User: The target is the molybdopterin synthase sulfur carrier subunit from unclassified Euryarchaeota.

Target sequence: MRVTVRLMGPYKRAAGIDGDVALDVREPTLGGVLEALAERFPEAGRKLRRSRGKIDPAVWVVLNDAVLRGATPAHAVKDGDRIAFVPIVGGGLR

Starting nanobody, numbered sequentially along the chain: QVQLQESGGGLVQAGGSLRLSCAASGNTSGTDDMGWYRQAPGKEREFVAAILRTNVPLYADSVKGRFTISRDNAKNTVYLQMNSLKPEDTAVYYCASDFGDYWGQGTQVTVSS

Modelled complex:
């Protein structure tokens, strides 16, 4: 399946891109999206995940313009979904 | 380089309102996503609100329902409407572009009881 991802701030810089990226995703979950990102952009993938594949808690996920509170790698995604990884930072994390 | 200038801070009684403005000038090509952060004395800087390129607003839980972020693209200006202010909202408020690539100088907000 195919999704569109927008990387922002430090993730955009780590990936070296200036726009949205289309990814071919095997597992239809946020975890599958993160794996596809890490395969194509290893540095950005490392920055988005903190421990054992979990999403960094300083990152908010926006799925099709809806903010997902408490998003987990198991959260379902569909073909054609648009996902933004937003670097929301508590003090001291930058 | 983009320049960010905050305004609208001041002293207000608890329960009152303030509207902060952040005007962007210079090279504005990094201002698609804009946000507000704040720092109280002795505390780390914390996220308050952001508005994405798609106009999706994001809010910290501590301000949701009380604060509203908006922007006027014709003026390259982002606003933070702060209602029902509490003493805990006292801080220097900073405008930031692209989640911290560029920062304004900050504007003081003081909420008295």
């Amino acid at each position: 399946m195919r999704v569109t991802v927008r990387l922002m701030g430090p993730y955009k810089r780590a990936a070296g891109i200036d726009g949205d990226v289309a990814l071919d995703v095997r597992e239809p979950t946020l975890g599958g999206v993160l794996e596809a990102l890490a395969e194509r952009f290893p540095e950005a993938g490392r920055k988005l995940r903190r421990s054992r594949g979990k999403i960094d808690p300083a990152v908010w996920v926006v799925l099709n313009d809806a903010v997902l509170r408490g998003a987990t790698p198991a959260h379902a995604v569909k073909d054609g979904d648009r996902i933004a990884f937003v670097p929301i930072v508590g003090g001291g994390l930058r | 380089q983009v320049q960010l200038q905050e305004s609208g801070g001041g002293l207000v009684q608890a329960g009152g309102s303030l509207r902060l403005s952040c005007a962007a000038s210079g090279n504005t090509s990094g201002t698609d996503d804009m946000g507000w952060y704040r720092q109280a004395p002795g505390k780390e800087r914390e996220f308050v609100a952001a508005i994405l390129r798609t106009n999706v607003p994001l809010y910290a839980d501590s301000v949701k329902g009380r604060f509203t972020i908006s922007r006027d693209n014709a003026k390259n200006t982002v606003y933070l409407q702060m209602n029902s202010l509490k003493p805990e909202d006292t801080a220097v408020y900073y405008c930031a572009s692209d989640f911290g690539d560029y920062w304004g100088q900050g504007t003081q907000v003081t909420v008295s009881s």

Model: Every structure and binding outcome here comes from computational prediction rather than measurement.

User: If the nanobody adopts Arg53→His/Leu58→Val, is that worth keeping for binding?

Model: No, predicted binding declines, so the starting design remains the parent sequence. In CDR2, Arg53 forms a salt bridge with target Asp20 while lying against the similarly charged target Arg6. His53 hydrogen-bonds to Arg6 but gives up the bridge. The shorter Val58 keeps Leu58's contact with target Trp60 and exchanges target Val86 for Val67. Either lost contact could outweigh the relief from repulsion.

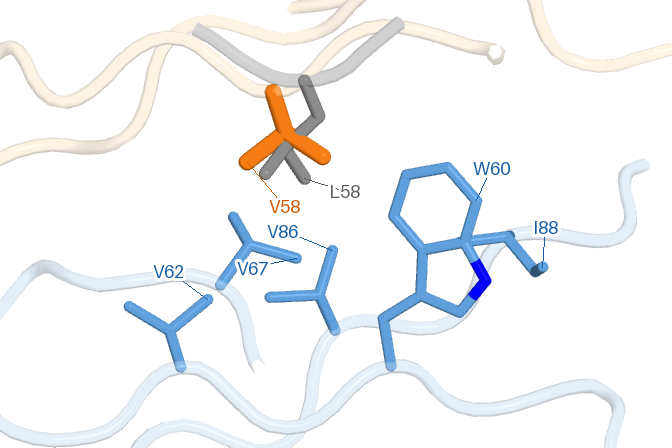
Leu58→Val near target Trp60, Val67 and Val86, with the old side chain gray, the new one orange and target residues blue. Throughout, dashed lines are the polar contacts of just the one model drawn; the text counts only contacts that most of the models share.

User: Gain, loss or no change from Val56→Asn/Phe99→His?

Model: A large predicted loss. In the parent, Val56 rests against target Asp65, and Phe99 in CDR3 covers a hydrophobic patch made of target Met8, Val86 and Pro87. The variant cannot be placed reliably, so its contacts are unknown. A polar histidine may suit that patch poorly, though Asn56 could also contribute.

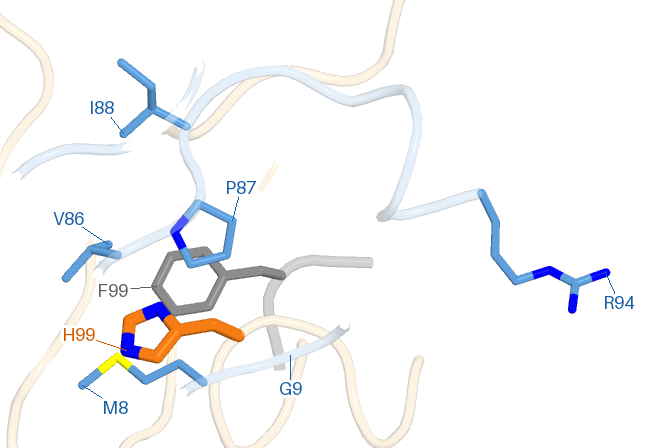
Phe99→His beside target Met8, Val86 and Pro87.

User: What happens to binding in the Tyr59→His/Phe99→Leu variant?

Model: It is predicted to go up, and this becomes the parent sequence. Position 59 in CDR2 only grazes target Trp60 with either side chain. Leu99 covers the same patch as Phe99, but the nanobody settles differently. Its Asp33 now lies against target Arg6 and Met8, and its framework Tyr37 hydrogen-bonds to the backbone of target Pro87. Meanwhile, Leu52 eases away from target Met8, and Leu58 from target Trp60 and Val86. The smaller leucine may permit this new seating, although it is not tested alone.

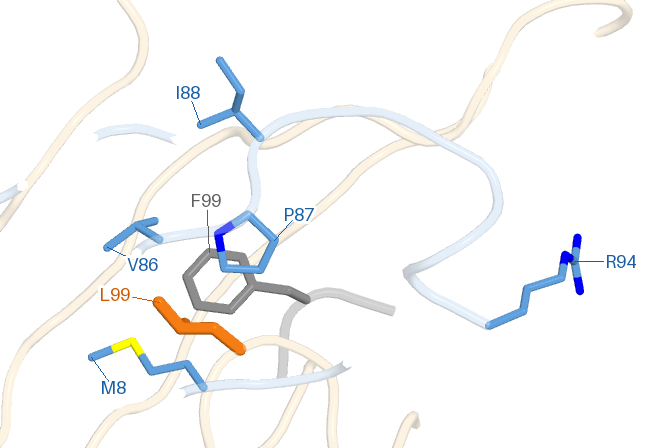
Phe99→Leu beside target Met8, Val86 and Pro87.

User: Would Asp32→Ser/Asp33→Asn be worth adopting?

Model: No, modelled binding declines. In CDR1, Asp32 only brushes target Arg6, and Ser32 makes no lasting contact. Asn33 still touches target Met8 but loses Asp33's salt bridge to Arg6, and the nanobody's Arg53 also stops leaning on that arginine. Since asparagine is nearly the same shape as aspartate, the missing charge is a plausible cause.

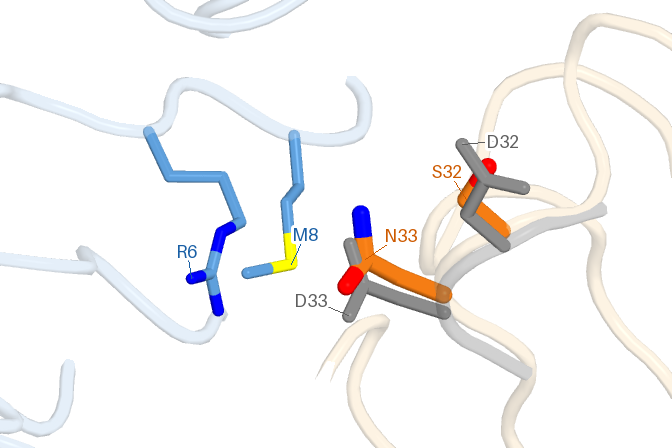
Asp32→Ser/Asp33→Asn near target Arg6 and Met8.

User: Is Asp33→Tyr/Asp101→Asn a gain, a loss or no change?

Model: A large computed loss, with no dependable placement of the nanobody. In this parent, Asp33 pairs with target Arg6, and Asp101 in CDR3 pairs with target Lys12. Neither replacement can form a salt bridge, and tyrosine adds considerable bulk, but their individual effects cannot be separated.

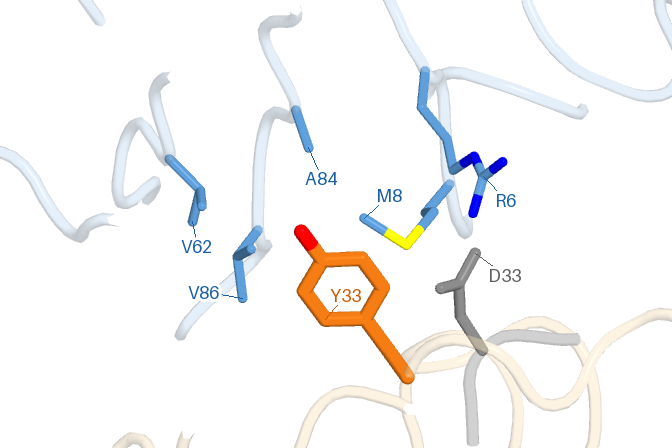
Asp33→Tyr near target Arg6, Met8 and Val86.

User: What happens to binding with Asp98→Glu/Asp101→Ile?

Model: It is expected to rise, and both substitutions enter the parent sequence. Glu98 in CDR3 keeps Asp98's backbone hydrogen bond to target Gly9 and its salt bridge to target Lys12. It also lies along that lysine and no longer sits close to the negative target Asp18. Ile101 gives up a salt bridge to Lys12 and instead nestles against target Gly9, Lys12 and Arg13.

Lysine and arginine have long hydrocarbon stems, so the pair may work by having glutamate meet the charge while isoleucine covers the nonpolar surface.

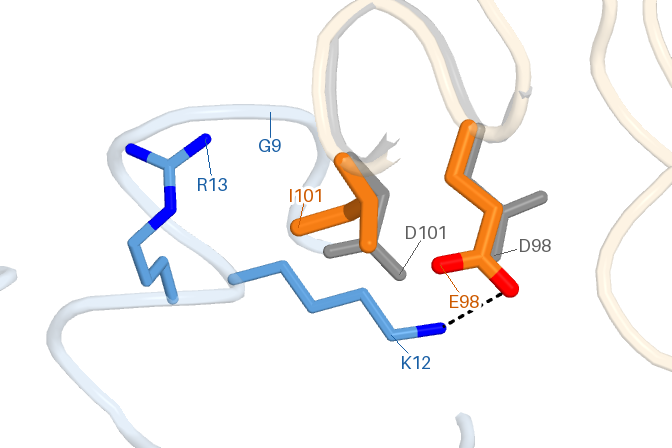
Asp98→Glu/Asp101→Ile beside target Gly9, Lys12 and Arg13.

User: If Arg53→Asp/His59→Ile were adopted, would it be worth keeping?

Model: No, predicted binding falls. Asp53 replaces the bridge to target Asp20 with bridges to target Arg6 and Arg82, while Ile59 skims target Trp60 just as histidine does. The contacts look favorable and do not explain the decline. Extra salt bridges are no guarantee of improvement, since charged groups must shed water to form them.

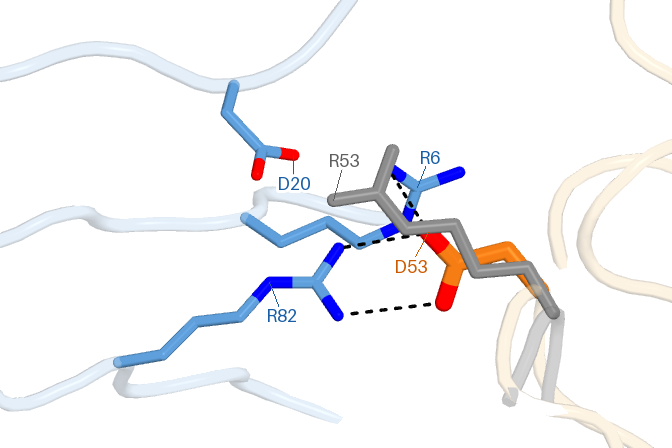
Arg53→Asp among target Arg6, Asp20 and Arg82.

User: Gain, loss or no change from Asp32→Glu/Arg53→Gln?

Model: A predicted gain, making this the parent sequence. Neither acid at position 32 holds a steady contact with the target. Gln53 loses the bridge to target Asp20, but stays against target Arg6 and hydrogen-bonds to it without arginine's repulsion. A neutral polar group may suit a site flanked by both charges. His53 offers similar contacts in the first round's weaker variant, however, so the accompanying substitutions or the exact side-chain shape probably matter too.

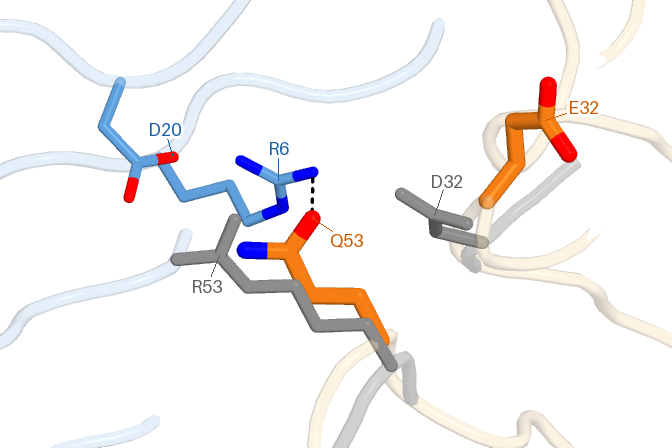
Asp32→Glu/Arg53→Gln near target Arg6 and Asp20.

User: How does binding respond to Leu52→Asn/Glu98→Gln?

Model: It drops sharply in the prediction, and no convincing arrangement emerges. The parent's Leu52 in CDR2 sits at the fringe of target Met8, Val62 and Asp65, where asparagine would reduce hydrophobic cover. Gln98 keeps glutamate's length but lacks the charge for the bridge to target Lys12. Either could be responsible.

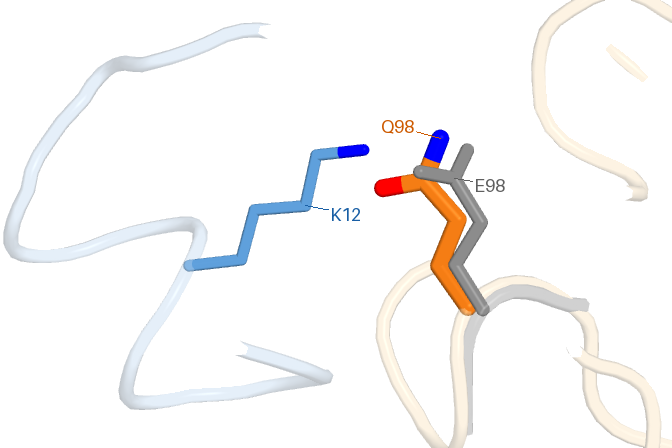
Glu98→Gln near target Lys12, with the variant overlaid on the parent's pose.

User: Would Thr54→Gln/Leu58→Phe be worth keeping?

Model: No, computed binding declines steeply. Thr54 in CDR2 touches and hydrogen-bonds to target Asp65, whereas Gln54 finds no stable partner. Leu58 contacts target Val67, and Phe58 extends that to target Val62 and Asp65. The nanobody's Glu32 also gains a bridge to target Arg6. These additions may fail to replace threonine's short, well-placed hydroxyl, or the ring may fit awkwardly.

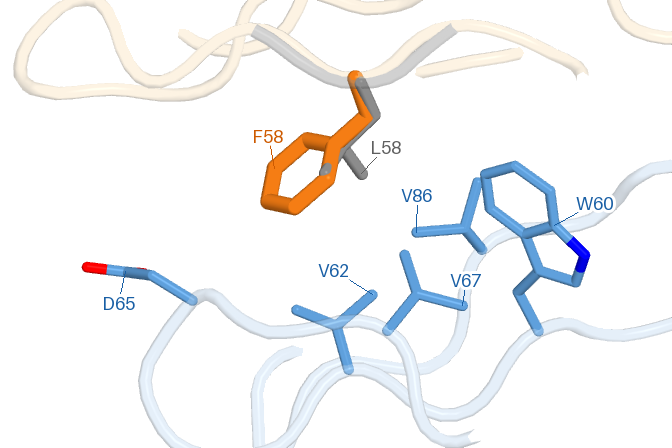
Leu58→Phe near target Val62, Asp65 and Val67.

User: Do Ser29→Phe/His59→Tyr bring a gain, a loss or no change?

Model: Essentially no predicted change, so the parent stays. Position 29 in CDR1 has no steady target contact with either residue, and position 59 still only grazes target Trp60. Restoring Tyr59 with so little effect suggests that Leu99 supplies most of the third round's improvement.

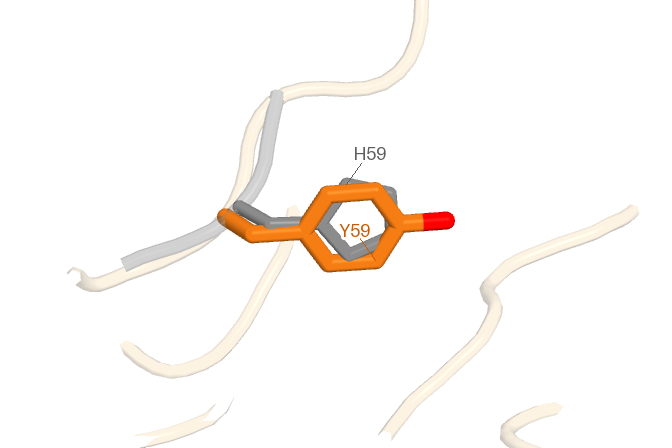
His59→Tyr, with no target residue near enough to be drawn.

User: What happens to binding in the Val56→Pro/Leu99→Phe variant?

Model: It is predicted to go down a long way. Pro56 still touches target Asp65, and Phe99 still covers target Met8, Val86 and Pro87, but the nanobody shifts. Its Thr54 and Asn55 gain hydrogen bonds to target Arg6 and Asp65, respectively. Its Tyr37 and Arg45 lose theirs to the target backbone at Pro87 and Gly90, and its Asp33 leaves Met8. This partly reverses the third round's rearrangement, consistent with leucine allowing a better seat, though proline may also distort CDR2.

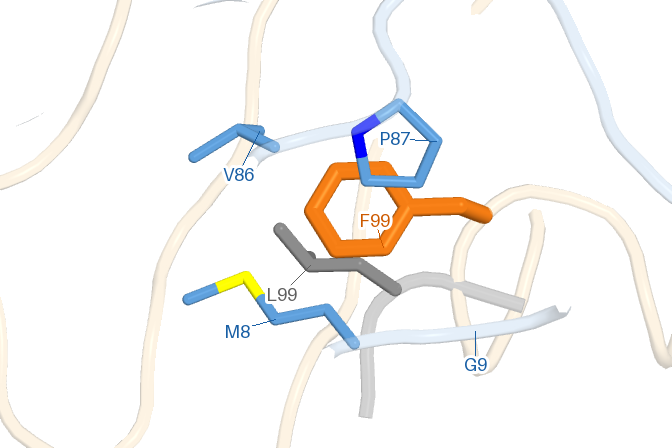
Leu99→Phe beside target Met8, Val86 and Pro87.

User: If Leu52→Phe/Leu99→Ser were adopted, would binding benefit?

Model: No, modelled binding falls heavily, and the nanobody's position becomes uncertain. Serine is probably too small and polar to replace leucine over target Met8, Val86 and Pro87. Phenylalanine also adds bulk where Leu52 only skirts the target, which could cause crowding.

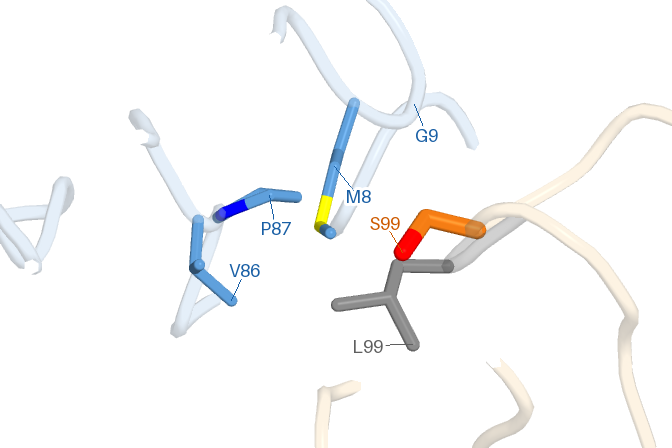
Leu99→Ser beside target Met8, Val86 and Pro87.

User: Gain, loss or no change from Glu98→Phe/Ile101→Val?

Model: A large predicted loss. Phe98 touches target Met8 but loses both the bridge to target Lys12 and the backbone hydrogen bond to target Gly9. Val101 contacts target Gly9 and Leu93 but no longer reaches Lys12 or Arg13. The nanobody's Thr54 also loses its bond to target Asp65. Hydrophobicity alone appears insufficient when these two positions leave the basic helix residues uncovered.

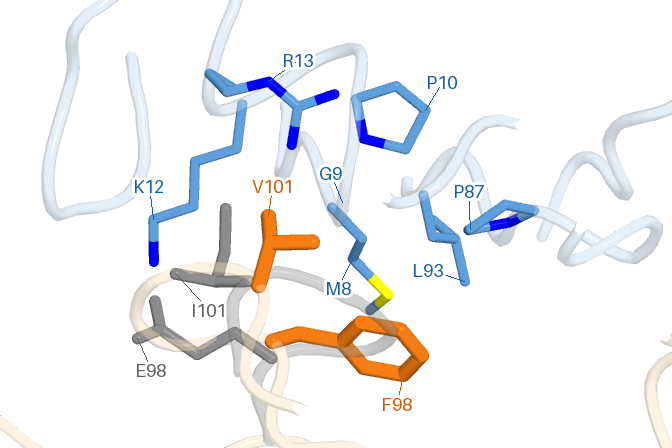
Glu98→Phe/Ile101→Val near target Met8, Gly9, Lys12, Arg13 and Leu93.

User: What becomes of binding with Leu58→Ser/Leu99→Ile?

Model: It is expected to fall sharply, and the complex has no trustworthy geometry. Ser58 removes the hydrophobic side chain that meets target Val67. Ile99 matches leucine in size but branches closer to the backbone, which could alter its fit against target Met8, Val86 and Pro87. The pairing leaves open whether isoleucine alone would be tolerated.

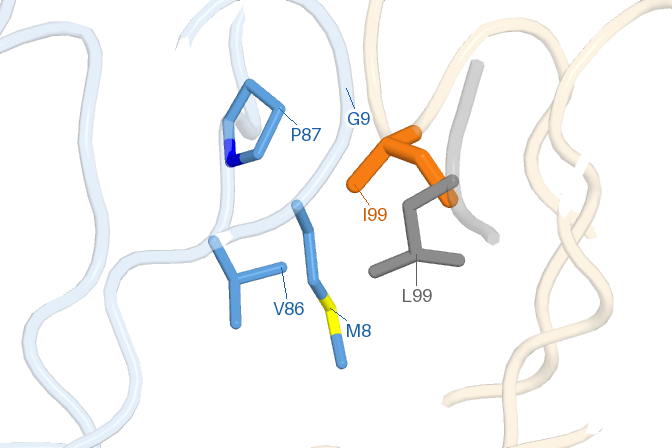
Leu99→Ile beside target Met8, Val86 and Pro87.

User: Is Gln53→Glu/Ile101→Asp worth adopting?

Model: No, predicted binding declines greatly. Glu53 turns the hydrogen bond with target Arg6 into a salt bridge but brings negative charge near target Asp20. Asp101 bridges to target Lys12 and Arg13, at the expense of isoleucine's nonpolar contacts, and the nanobody's Glu98 loses its own bridge to Lys12. The two CDR3 acids may be competing for the same lysine.

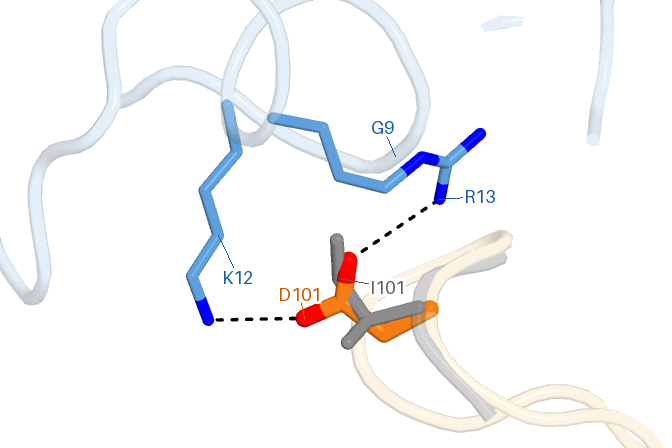
Ile101→Asp beside target Gly9, Lys12 and Arg13.

User: Is it a gain, a loss or no change for Glu98→Asn/Leu99→Phe?

Model: A large computed loss. Asn98 retains the backbone bond to target Gly9 but cannot form the salt bridge to target Lys12. Phe99 covers the same patch as leucine, yet the nanobody's Asp33 leaves target Met8, its Gln53 loosens against target Arg6, and its Thr54 loses the bond to target Asp65. Asp33 also leaves Met8 in the twelfth round, suggesting that the ring disturbs its neighbors.

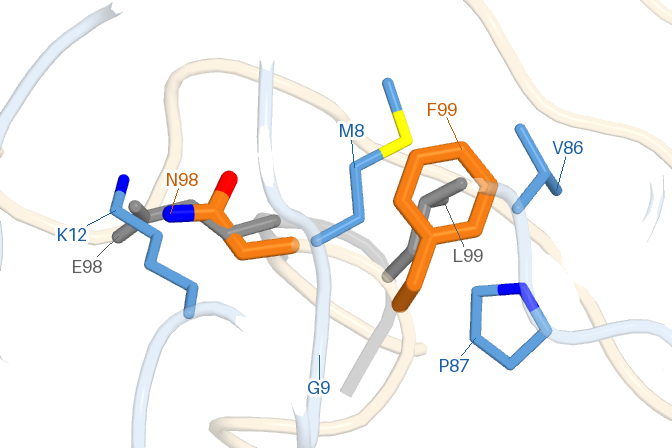
Glu98→Asn/Leu99→Phe near target Met8, Gly9, Lys12, Val86 and Pro87.

User: What happens to binding in the Leu52→Ile/Gln53→Leu variant?

Model: It goes down markedly in the prediction. Ile52 presses more closely than leucine against target Met8 and Val62, while Leu53 touches target Arg6 without glutamine's hydrogen bond. The nanobody's Glu32 gains a bridge to Arg6 and its Leu58 reaches target Val86. However, its Phe47 and Leu99 lose Val86, and its Thr54 loses the bond to target Asp65. Tighter local packing may come at the expense of the wider fit.

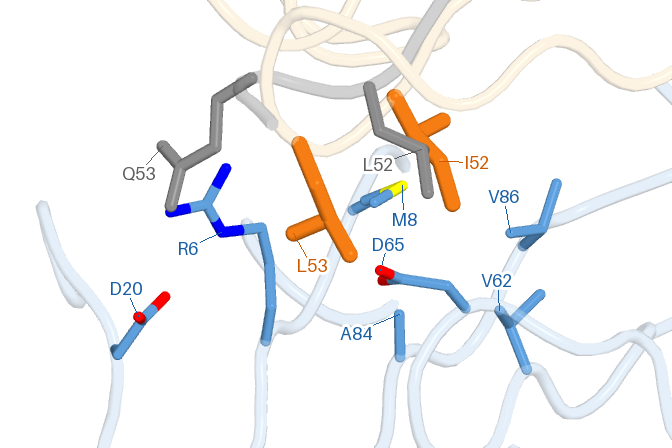
Leu52→Ile/Gln53→Leu near target Arg6, Met8, Val62, Asp65 and Val86.

User: Which design comes out best overall?

Model: The parent from the eighth round, carrying Asp32→Glu/Arg53→Gln/Tyr59→His/Asp98→Glu/Phe99→Leu/Asp101→Ile. It is predicted to bind far better than the starting design, with a confidently modelled interface.

Its sequence is: QVQLQESGGGLVQAGGSLRLSCAASGNTSGTEDMGWYRQAPGKEREFVAAILQTNVPLHADSVKGRFTISRDNAKNTVYLQMNSLKPEDTAVYYCASELGIYWGQGTQVTVSS

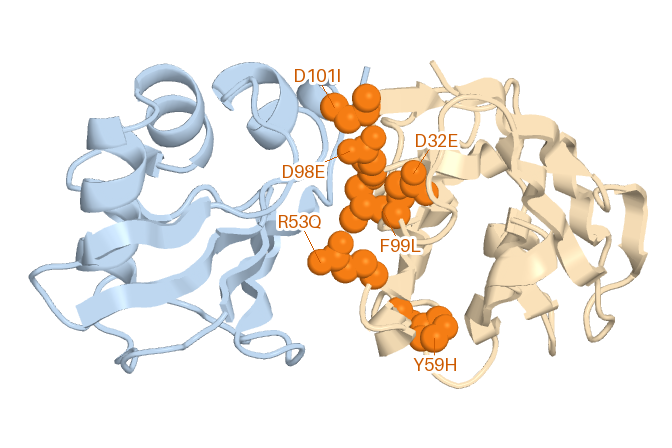
The final complex, with the target pale blue, the nanobody pale orange and side chains that differ from the start shown as orange spheres.

User: What does this target want from a binder?

Model: The predictions favor a CDR3 that combines charge with well-fitted hydrophobic side chains: Glu98 pairing with target Lys12, Leu99 covering target Met8, Val86 and Pro87, and Ile101 lying against target Gly9, Lys12 and Arg13. At target Arg6, they favor an acidic Asp33 and a neutral, hydrogen-bonding Gln53. In CDR2, they favor Thr54's hydroxyl and Val56 at target Asp65, with Leu58 against target Val67 and Leu52 left unchanged.

The framework contributes too. Tyr37, Arg45, Phe47 and Trp103 hydrogen-bond to the target's backbone between Pro87 and Leu93, and Asp61 pairs with target Arg69, although none of these is varied. Nanobody positions 29 and 59 appear to matter little.

The predictions disfavor removing the charge at 33 or 98, placing an acid at 53, restoring one at 101, and putting aromatic or polar residues at 99. Because every round pairs its substitutions, these preferences remain inferences, and added contacts appear useful only when the rest of the interface stays seated.